Fitting a nanobody to a mixed surface on DOPA 4,5-dioxygenase

The chemical problem at this site is that greasy side chains, exposed backbone and charged groups lie close together across strands, loops and bits of helix. A binder has to cover the hydrophobic parts while giving a partner to any polar group it takes away from water. The target is DOPA 4,5-dioxygenase from a Vibrio bacterium, possibly just one domain of the enzyme, and the binder is a nanobody of 113 residues. All the structures and binding effects described here come from computation, and none has been measured.

Target sequence: MSLTSKIVHAERRYSVKEHEVKKRRLTISQHHKPNRHIMFHAHVYFPLKNIAQAEELKNRINAERRDVLTVFPLNMGLVGPHKMPMFEVHFANDDKGFTQWLNQARGDFPVLIHPIGDNDLIDHTEHAVWLGRELGVFEDKLS

Starting nanobody: DVQLVESGGGLVQPGGSLRLSCAASESSISNYDMAWYRQGPGEQRELVAVISPKDNTAYADSVKGRFTISRDNAKNMVYLLMSNLRPEDTAVYYCNRIKGGPWGQGTQVTVSS

The predicted pose of the binder on its target:
């Protein structure tokens, strides 16, 4: 099962109670067009003592994974909901195995992968996949 | 702050084509992922196409093979060429950076059978 399929299946594990409430309120709505997410962010976390290794991985992604959309510079401080310094990679669906490649290349760096949807909190929690240690995010910065 | 103005929408018959334009001003867009979104009546805004600074692209399944996103960094423009249009493509179309600032007015596309 691909990582993209795992992300979709995580959505389907959402609470039965919340589904039932939404069913009562949404049964008359027009929701016949489910859309798969087309864009994902990967956040590669690193300790400040490992900046050189993080930079090397970032450069390796640029060199070996021309199929990603954008690779961003390292953030040395904490930004947004992120609990460690990180750099960001934007990529489309995982047809070419980027997430598997990243899991092998990251060493001990934790990685958060999440879709770009319409709710940042859900994207970073219920629809997120962690590679390595699961750090979590500062959820109050997403709501 | 970048300002984005969408244009090129209109009324078209099914099977027709339209080319949308997104003119950016105040700041260059050349270093950003740019995207087209759409919002149909009573629907949530959805991402339909994205283009990276290096012209890598991705599309929603519903528009793959029919829509083409492109950019012209020298003119600070993003485009969406829409072909083989269908009634379900009816929406207000917006451009923006991924996770960008405020939405513009958009441009209405109506595909009428």
């Amino acid at each position: 099962m691909s990582l993209t399929s795992k992300i979709v299946h995580a959505e389907r594990r959402y609470s039965v109670k919340e589904h039932e409430v939404k069913k009562r309120r949404l049964t008359i709505s027009q929701h016949h067009k489910p859309n798969r997410h087309i864009m994902f962010h990967a956040h590669v976390y690193f300790p400040l003592k490992n900046i050189a290794q993080a930079e090397e991985l970032k450069n390796r992604i640029n060199a070996e994974r021309r199929d990603v959309l954008t690779v961003f510079p390292l953030n040395m401080g904490l930004v947004g909901p992120h609990k460690m310094p990180m750099f960001e990679v934007h990529f489309a669906n995982d047809d070419k195995g980027f997430t598997q490649w990243l899991n092998q290349a990251r060493g001990d760096f934790p990685v958060l992968i999440h879709p770009i949807g319409d709710n940042d909190l859900i994207d970073h929690t219920e629809h997120a996949v962690w590679l390595g240690r699961e750090l979590g995010v500062f959820e109050d910065k997403l709501s | 702050d970048v300002q984005l103005v969408e244009s090129g929408g209109g009324l078209v018959q099914p099977g027709g084509s339209l080319r949308l334009s997104c003119a950016a001003s105040e700041s260059s867009i050349s270093n950003y992922d740019m995207a087209w979104y759409r919002q149909g009546p009573g629907e949530q805004r959805e991402l339909v196409a994205v283009i990276s600074p290096k012209d890598n692209t991705a599309y929603a399944d519903s528009v793959k093979g029919r829509f083409t996103i492109s950019r012209d960094n020298a003119k600070n423009m993003v485009y969406l060429l829409m072909s083989n249009l269908r009634p379900e493509d009816t929406a207000v179309y917006y451009c923006n950076r991924i996770k960008g600032g405020p939405w513009g007015q958009g441009t209405q596309v109506t595909v009428s059978s």

Numbering runs sequentially along each chain, without an antibody scheme. In the starting model, the binder's Asp33, in CDR1, hydrogen bonds to the target's Thr70 and His90. From CDR2, Ser52 and Asn56 bond to the backbone of target Leu69 and Val68 respectively, and Val50 rests on Met39. From CDR3, Ile98 also meets Met39, while Lys99 lies against Ile116 and forms a salt bridge with Asp120. Framework residues add contacts, including Leu47 against target Ile38. Every mutation below is in the binder and is made on, and judged against, the best design so far.

The first mutant combines Asn56Met with Ile98Phe, and the modelled interaction gets much weaker. No reliable pose emerges. Methionine lacks the amide with which Asn56 bonds to the target backbone, and phenylalanine puts a rigid ring where Ile98 meets target Met39. Either could be responsible, and this pair cannot separate them.

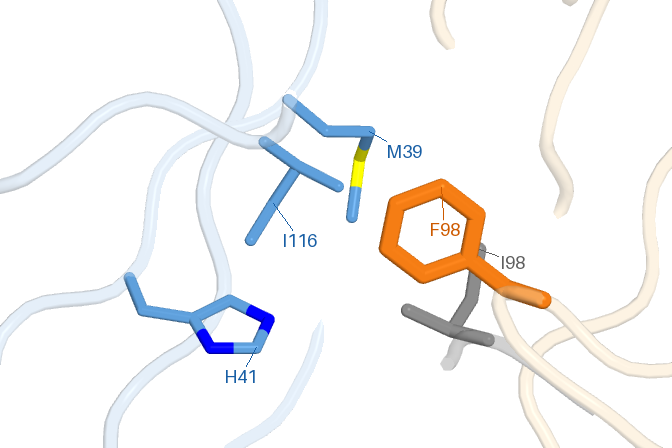
Ile98Phe near target Met39, His41 and Ile116, with the old side chain in gray, the new one in orange and target residues in blue. Throughout, dashed lines are the polar contacts of just the one model drawn; a bond that most other predictions lack is treated as absent in the text.

With Ile98Leu, predicted binding is sharply reduced, and the nanobody has no dependable placement. Leucine matches isoleucine in size and greasiness but branches one carbon further from the backbone. I infer that the space beside target Met39 is sensitive to shape.

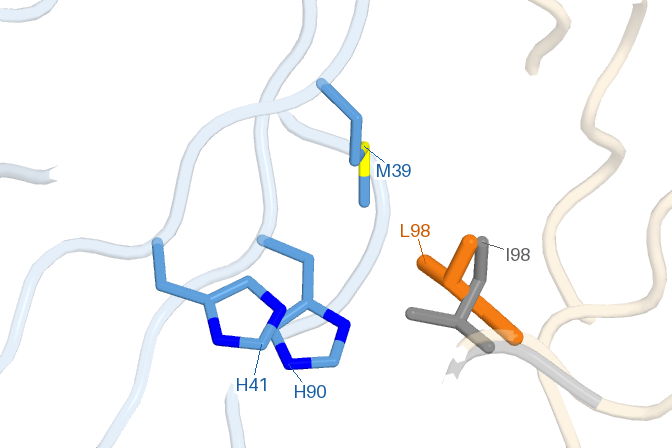
Ile98Leu with target Met39, His41 and His90.

Asp33Asn has a negative predicted effect. Aspartate bonds to target Thr70 and His90, whereas the asparagine mutant gives no trustworthy complex. The swap keeps the size but removes the charge and turns one acceptor oxygen into a donor group, so these partners may prefer a carboxylate.

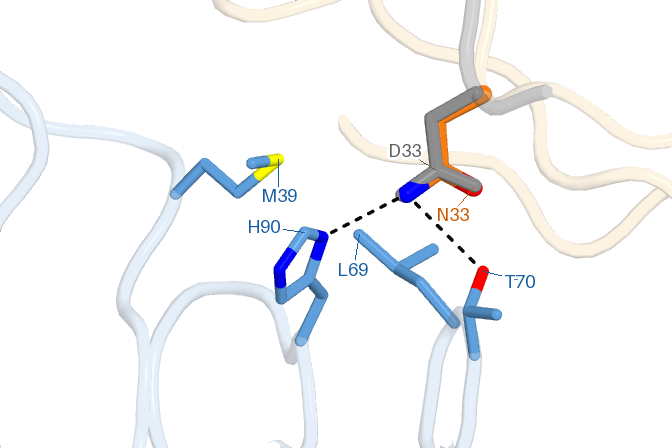
Asp33Asn with target Met39, Leu69, Thr70 and His90.

Ile98Phe on its own is far inferior by the score, again without a settled pose. The ring probably cannot fit where isoleucine lies against target Met39. This mutation is enough to produce a loss like that of the first mutant, which leaves the effect of Asn56Met unknown.

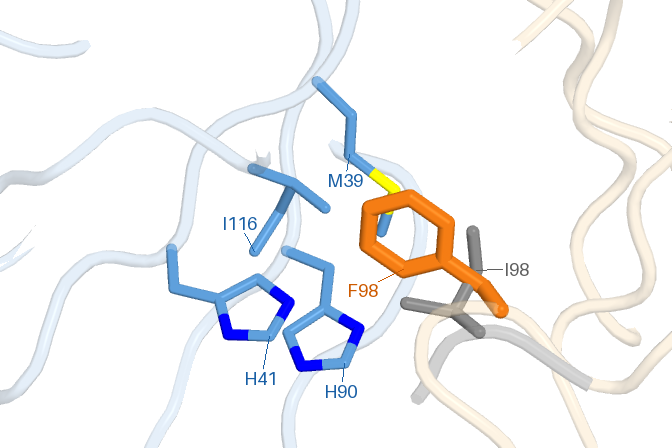
Ile98Phe laid onto the earlier design's pose, with target Met39, His41, His90 and Ile116.

Gly100Tyr, in CDR3, leaves predicted binding essentially unchanged. Neither residue holds a steady contact with the target. Elsewhere, binder Ser52 loses its backbone bond to Leu69, and binder Lys64 no longer sits near the like charge of target Arg36. Those shifts might offset each other. The starting design stays.

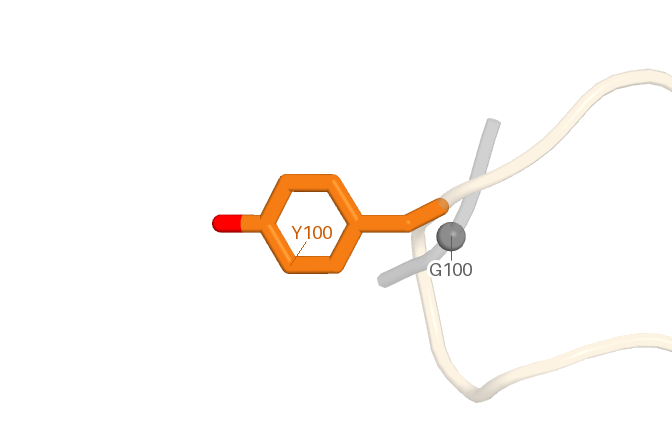
Gly100Tyr, with no target residue close enough to be drawn.

For Ile98Val, the predicted effect is about neutral. Valine keeps the contact with target Met39 and also lies against Ile116. Like isoleucine, it branches at the beta carbon, which may be the feature this position needs. With no clear gain, Ile98 is retained.

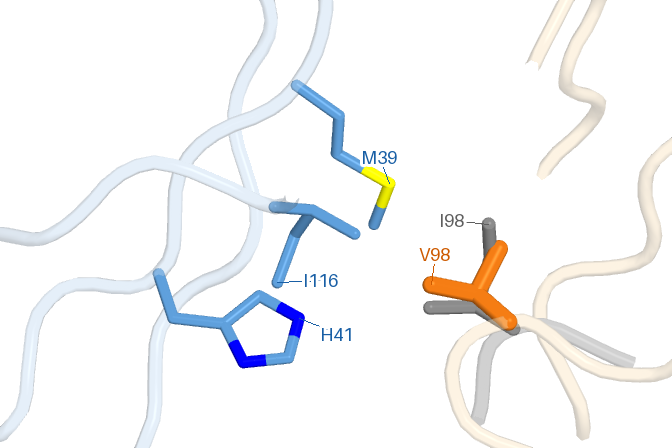
Ile98Val with target Met39, His41 and Ile116.

When Gly100Tyr is paired with Gly101Arg, the modelled interaction gets stronger, and both are carried forward. Neither position touches the target steadily before or after, so the contacts do not explain the gain. Replacing adjacent glycines might stiffen CDR3. Since tyrosine alone made little difference, the arginine appears to matter, either by itself or in combination.

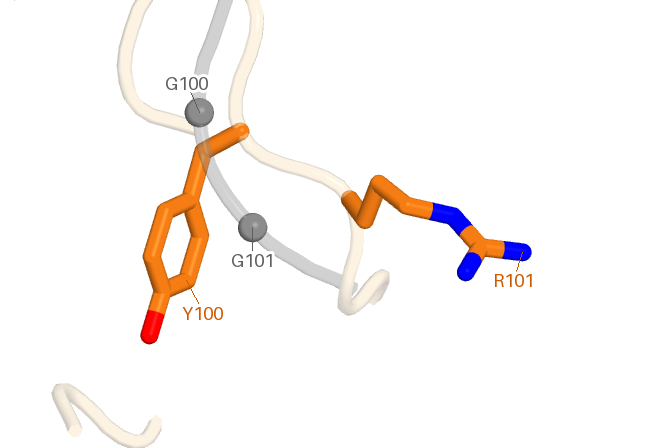
Gly100Tyr and Gly101Arg, with no target residue near enough to show.

Ile98Ala reduces predicted binding. Alanine still reaches target Met39, but the neighbouring Lys99 loses its salt bridge to target Asp120. A lone methyl group probably fills the space too poorly to brace the loop, consistent with a preference here for a compact, beta-branched side chain.

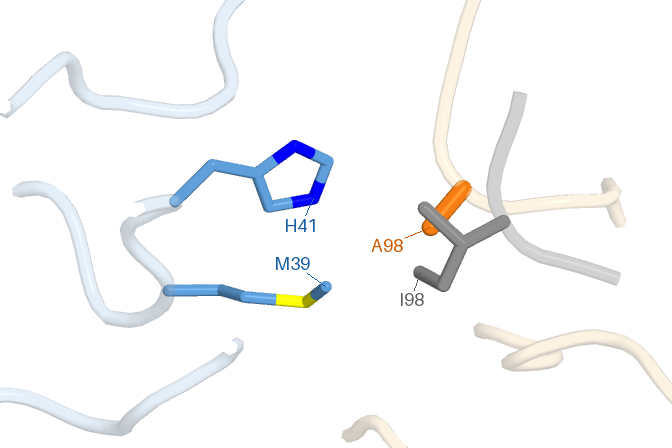
Ile98Ala with target Met39 and His41.

Lys54Arg, in CDR2, improves predicted binding and joins the best design so far. Lysine only grazes Asn62, on a target helix, while arginine hydrogen bonds to it. The charge is the same, so the likely advantage is the guanidinium group, with its longer reach and wider spread of donors.

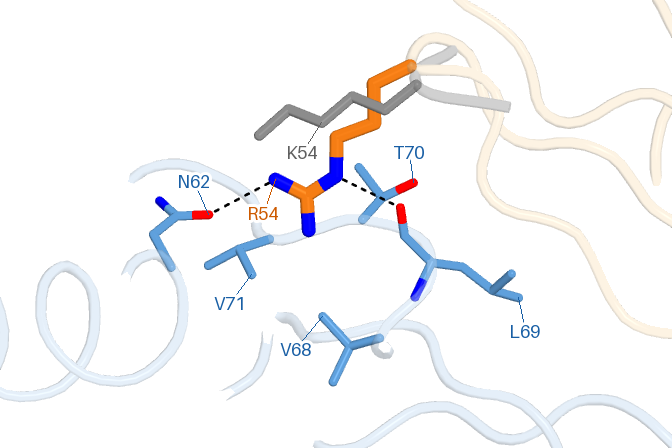
Lys54Arg with target Asn62, Val68, Leu69, Thr70 and Val71.

Asn56Trp has a strongly negative predicted effect. In the best design so far, Asn56 bonds to the backbone of target Arg66 and Val68 and nestles against Val68 and Leu69. Tryptophan yields no convincing pose. Its bulky indole presumably cannot reproduce the close polar fit of a small amide against this loop.

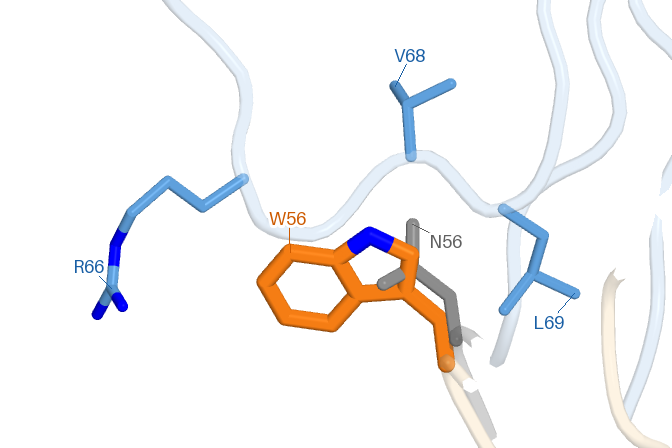
Asn56Trp with target Arg66, Val68 and Leu69.

Ser52Arg together with Arg54Asn makes the modelled interaction much weaker, and the nanobody's placement becomes uncertain. Ser52 had bonded to the backbone of target Leu69, and Arg54 to Asn62. Arginine may be too large for the first site and asparagine too short for the second, but the loss cannot be assigned to either.

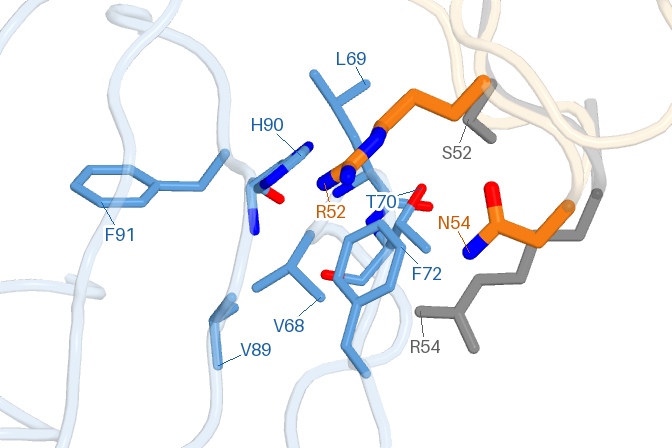
Ser52Arg and Arg54Asn laid onto the earlier design's pose, with target Val68, Leu69, Thr70, Phe72, Val89, His90 and Phe91.

Predicted binding falls steeply with Val50Ser. By this stage the valine only brushes target Met39 and Leu69, yet serine leaves no credible pose. Such light contacts hardly explain so large a loss. Valine may support the binder's own surface, or a hydroxyl may be costly to bury beside these hydrophobic residues.

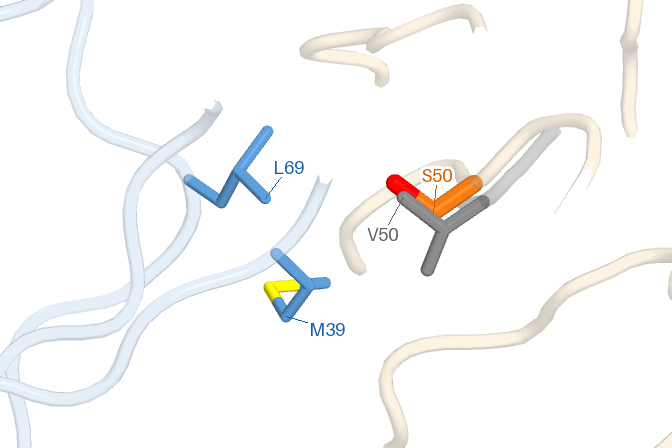
Val50Ser with target Met39 and Leu69.

The double mutant Asn56Phe and Tyr59Phe is far inferior by the score and has no well-defined pose. Phenylalanine at 56 cannot make the amide's bonds to the target backbone, while Tyr59, also in CDR2, had only skimmed target Ile38 and Asn93. The tryptophan result makes me suspect position 56, though neither mutation is tested alone.

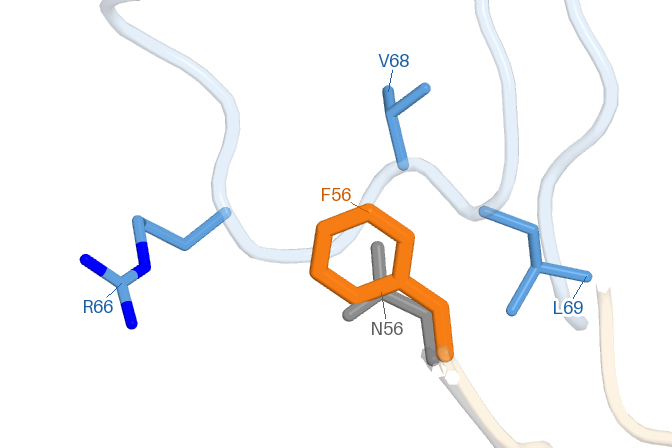
Asn56Phe with target Arg66, Val68 and Leu69.

With Arg54Tyr, the modelled interaction gets weaker. The hydrogen bond to target Asn62 disappears, and the ring makes only glancing contact with Leu69 and Thr70. Taken with the lysine comparison, this suggests that the position rewards reaching Asn62 with a suitable donor.

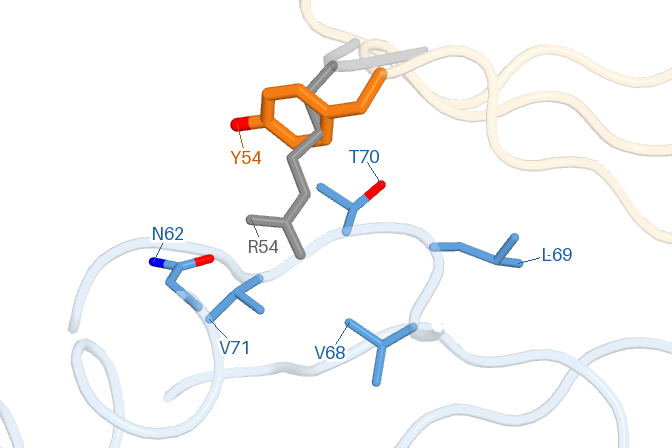
Arg54Tyr with target Asn62, Val68, Leu69, Thr70 and Val71.

Pro53Leu, in CDR2, makes no appreciable difference to predicted binding. Leucine settles against target Thr70, which proline scarcely reaches. The extra contact may be worth little, or may be cancelled by losing proline's restraint on the loop. Pro53 stays.

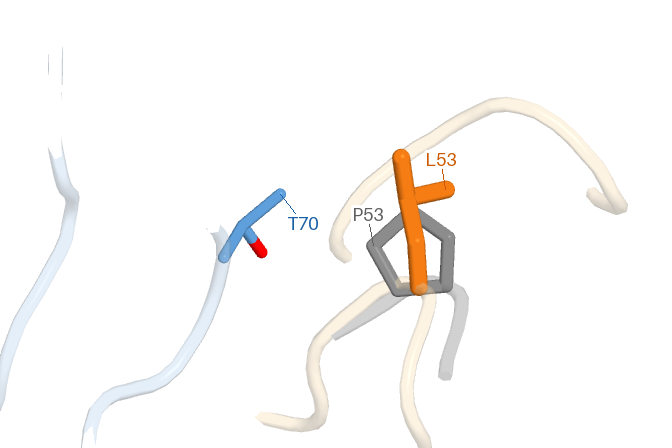
Pro53Leu with target Thr70.

Ser52Leu greatly reduces predicted binding. Leucine lies against target Met39 and Leu69, and binder Val50 now packs against Met39 too, but the serine's bond to the Leu69 backbone is gone. Binder Arg54 also lets go of Asn62, and Asn56 of the Arg66 and Val68 backbone. The larger side chain seems to push CDR2 out of position, at a cost the added hydrophobic contact cannot repay.

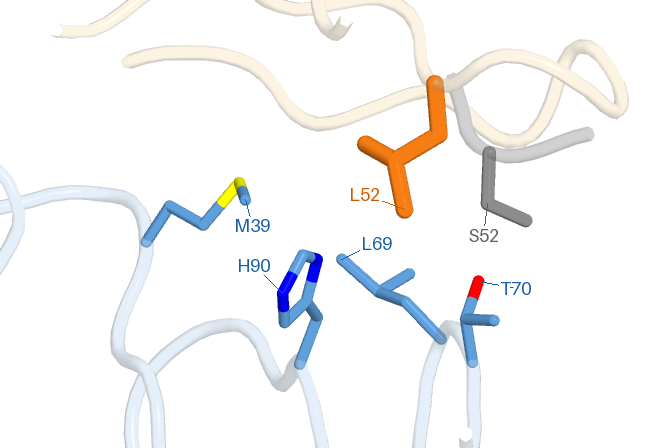
Ser52Leu with target Met39, Leu69, Thr70 and His90.

Asp33Glu has a strongly positive predicted effect and is kept. In the design it is made from, aspartate bonds only to target His90, having lost its original bond to Thr70. Glutamate bonds to both and also leans against His90. The extra methylene probably places the carboxylate better while keeping the charge that asparagine lacked.

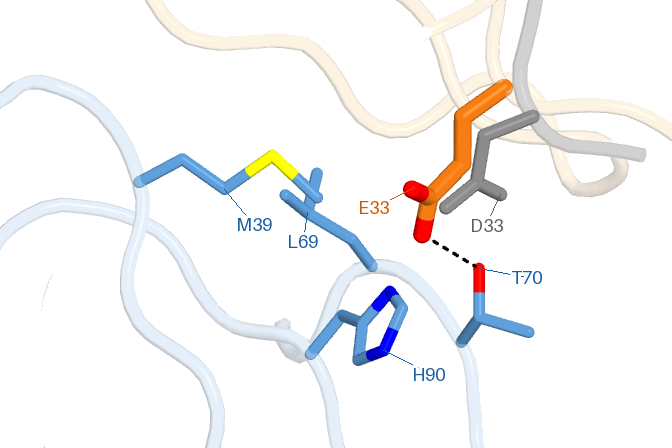
Asp33Glu with target Met39, Leu69, Thr70 and His90.

That mutant is the best design overall. It carries Asp33Glu, Lys54Arg, Gly100Tyr and Gly101Arg, is far superior to the starting nanobody by the score, and has a confidently predicted interface.

Final nanobody: DVQLVESGGGLVQPGGSLRLSCAASESSISNYEMAWYRQGPGEQRELVAVISPRDNTAYADSVKGRFTISRDNAKNMVYLLMSNLRPEDTAVYYCNRIKYRPWGQGTQVTVSS

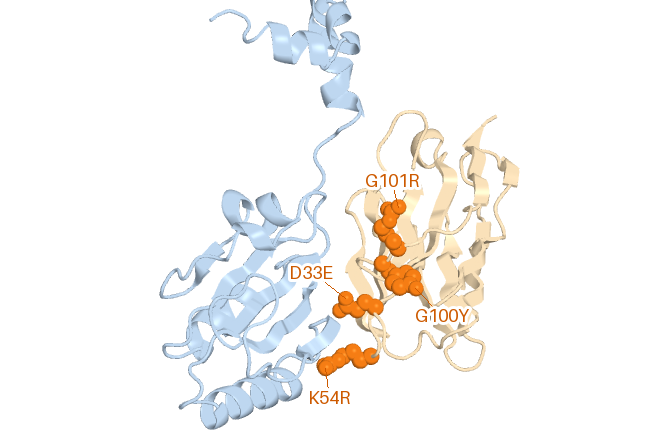
The whole final complex, with the target in pale blue, the binder in pale orange and side chains that differ from the start as orange spheres.

For this target, the predictions favor precisely placed polar groups around a snug hydrophobic contact. Target Thr70 and His90 are best met by a carboxylate at binder position 33, with the reach of glutamate, and target Asn62 by arginine at 54. The exposed backbone of target Arg66, Val68 and Leu69 suits small hydrogen-bonding side chains, serine at 52 and asparagine at 56. Target Met39 suits a beta-branched residue at 98, isoleucine or valine, with valine retained at 50. Binder Lys99 against Ile116 and Asp120, Leu47 against Ile38 and Ala58 against Ala92 complete the modelled interface, though none of these was varied. Tyrosine and arginine together at 100 and 101 are favored without steady target contact.

The predictions argue against a neutral amide at 33, serine at 50, bulk at 52 or 56, tyrosine at 54, and leucine, phenylalanine or alanine at 98. They give no reason to trade hydrogen bonds to the target backbone for more hydrophobic contact.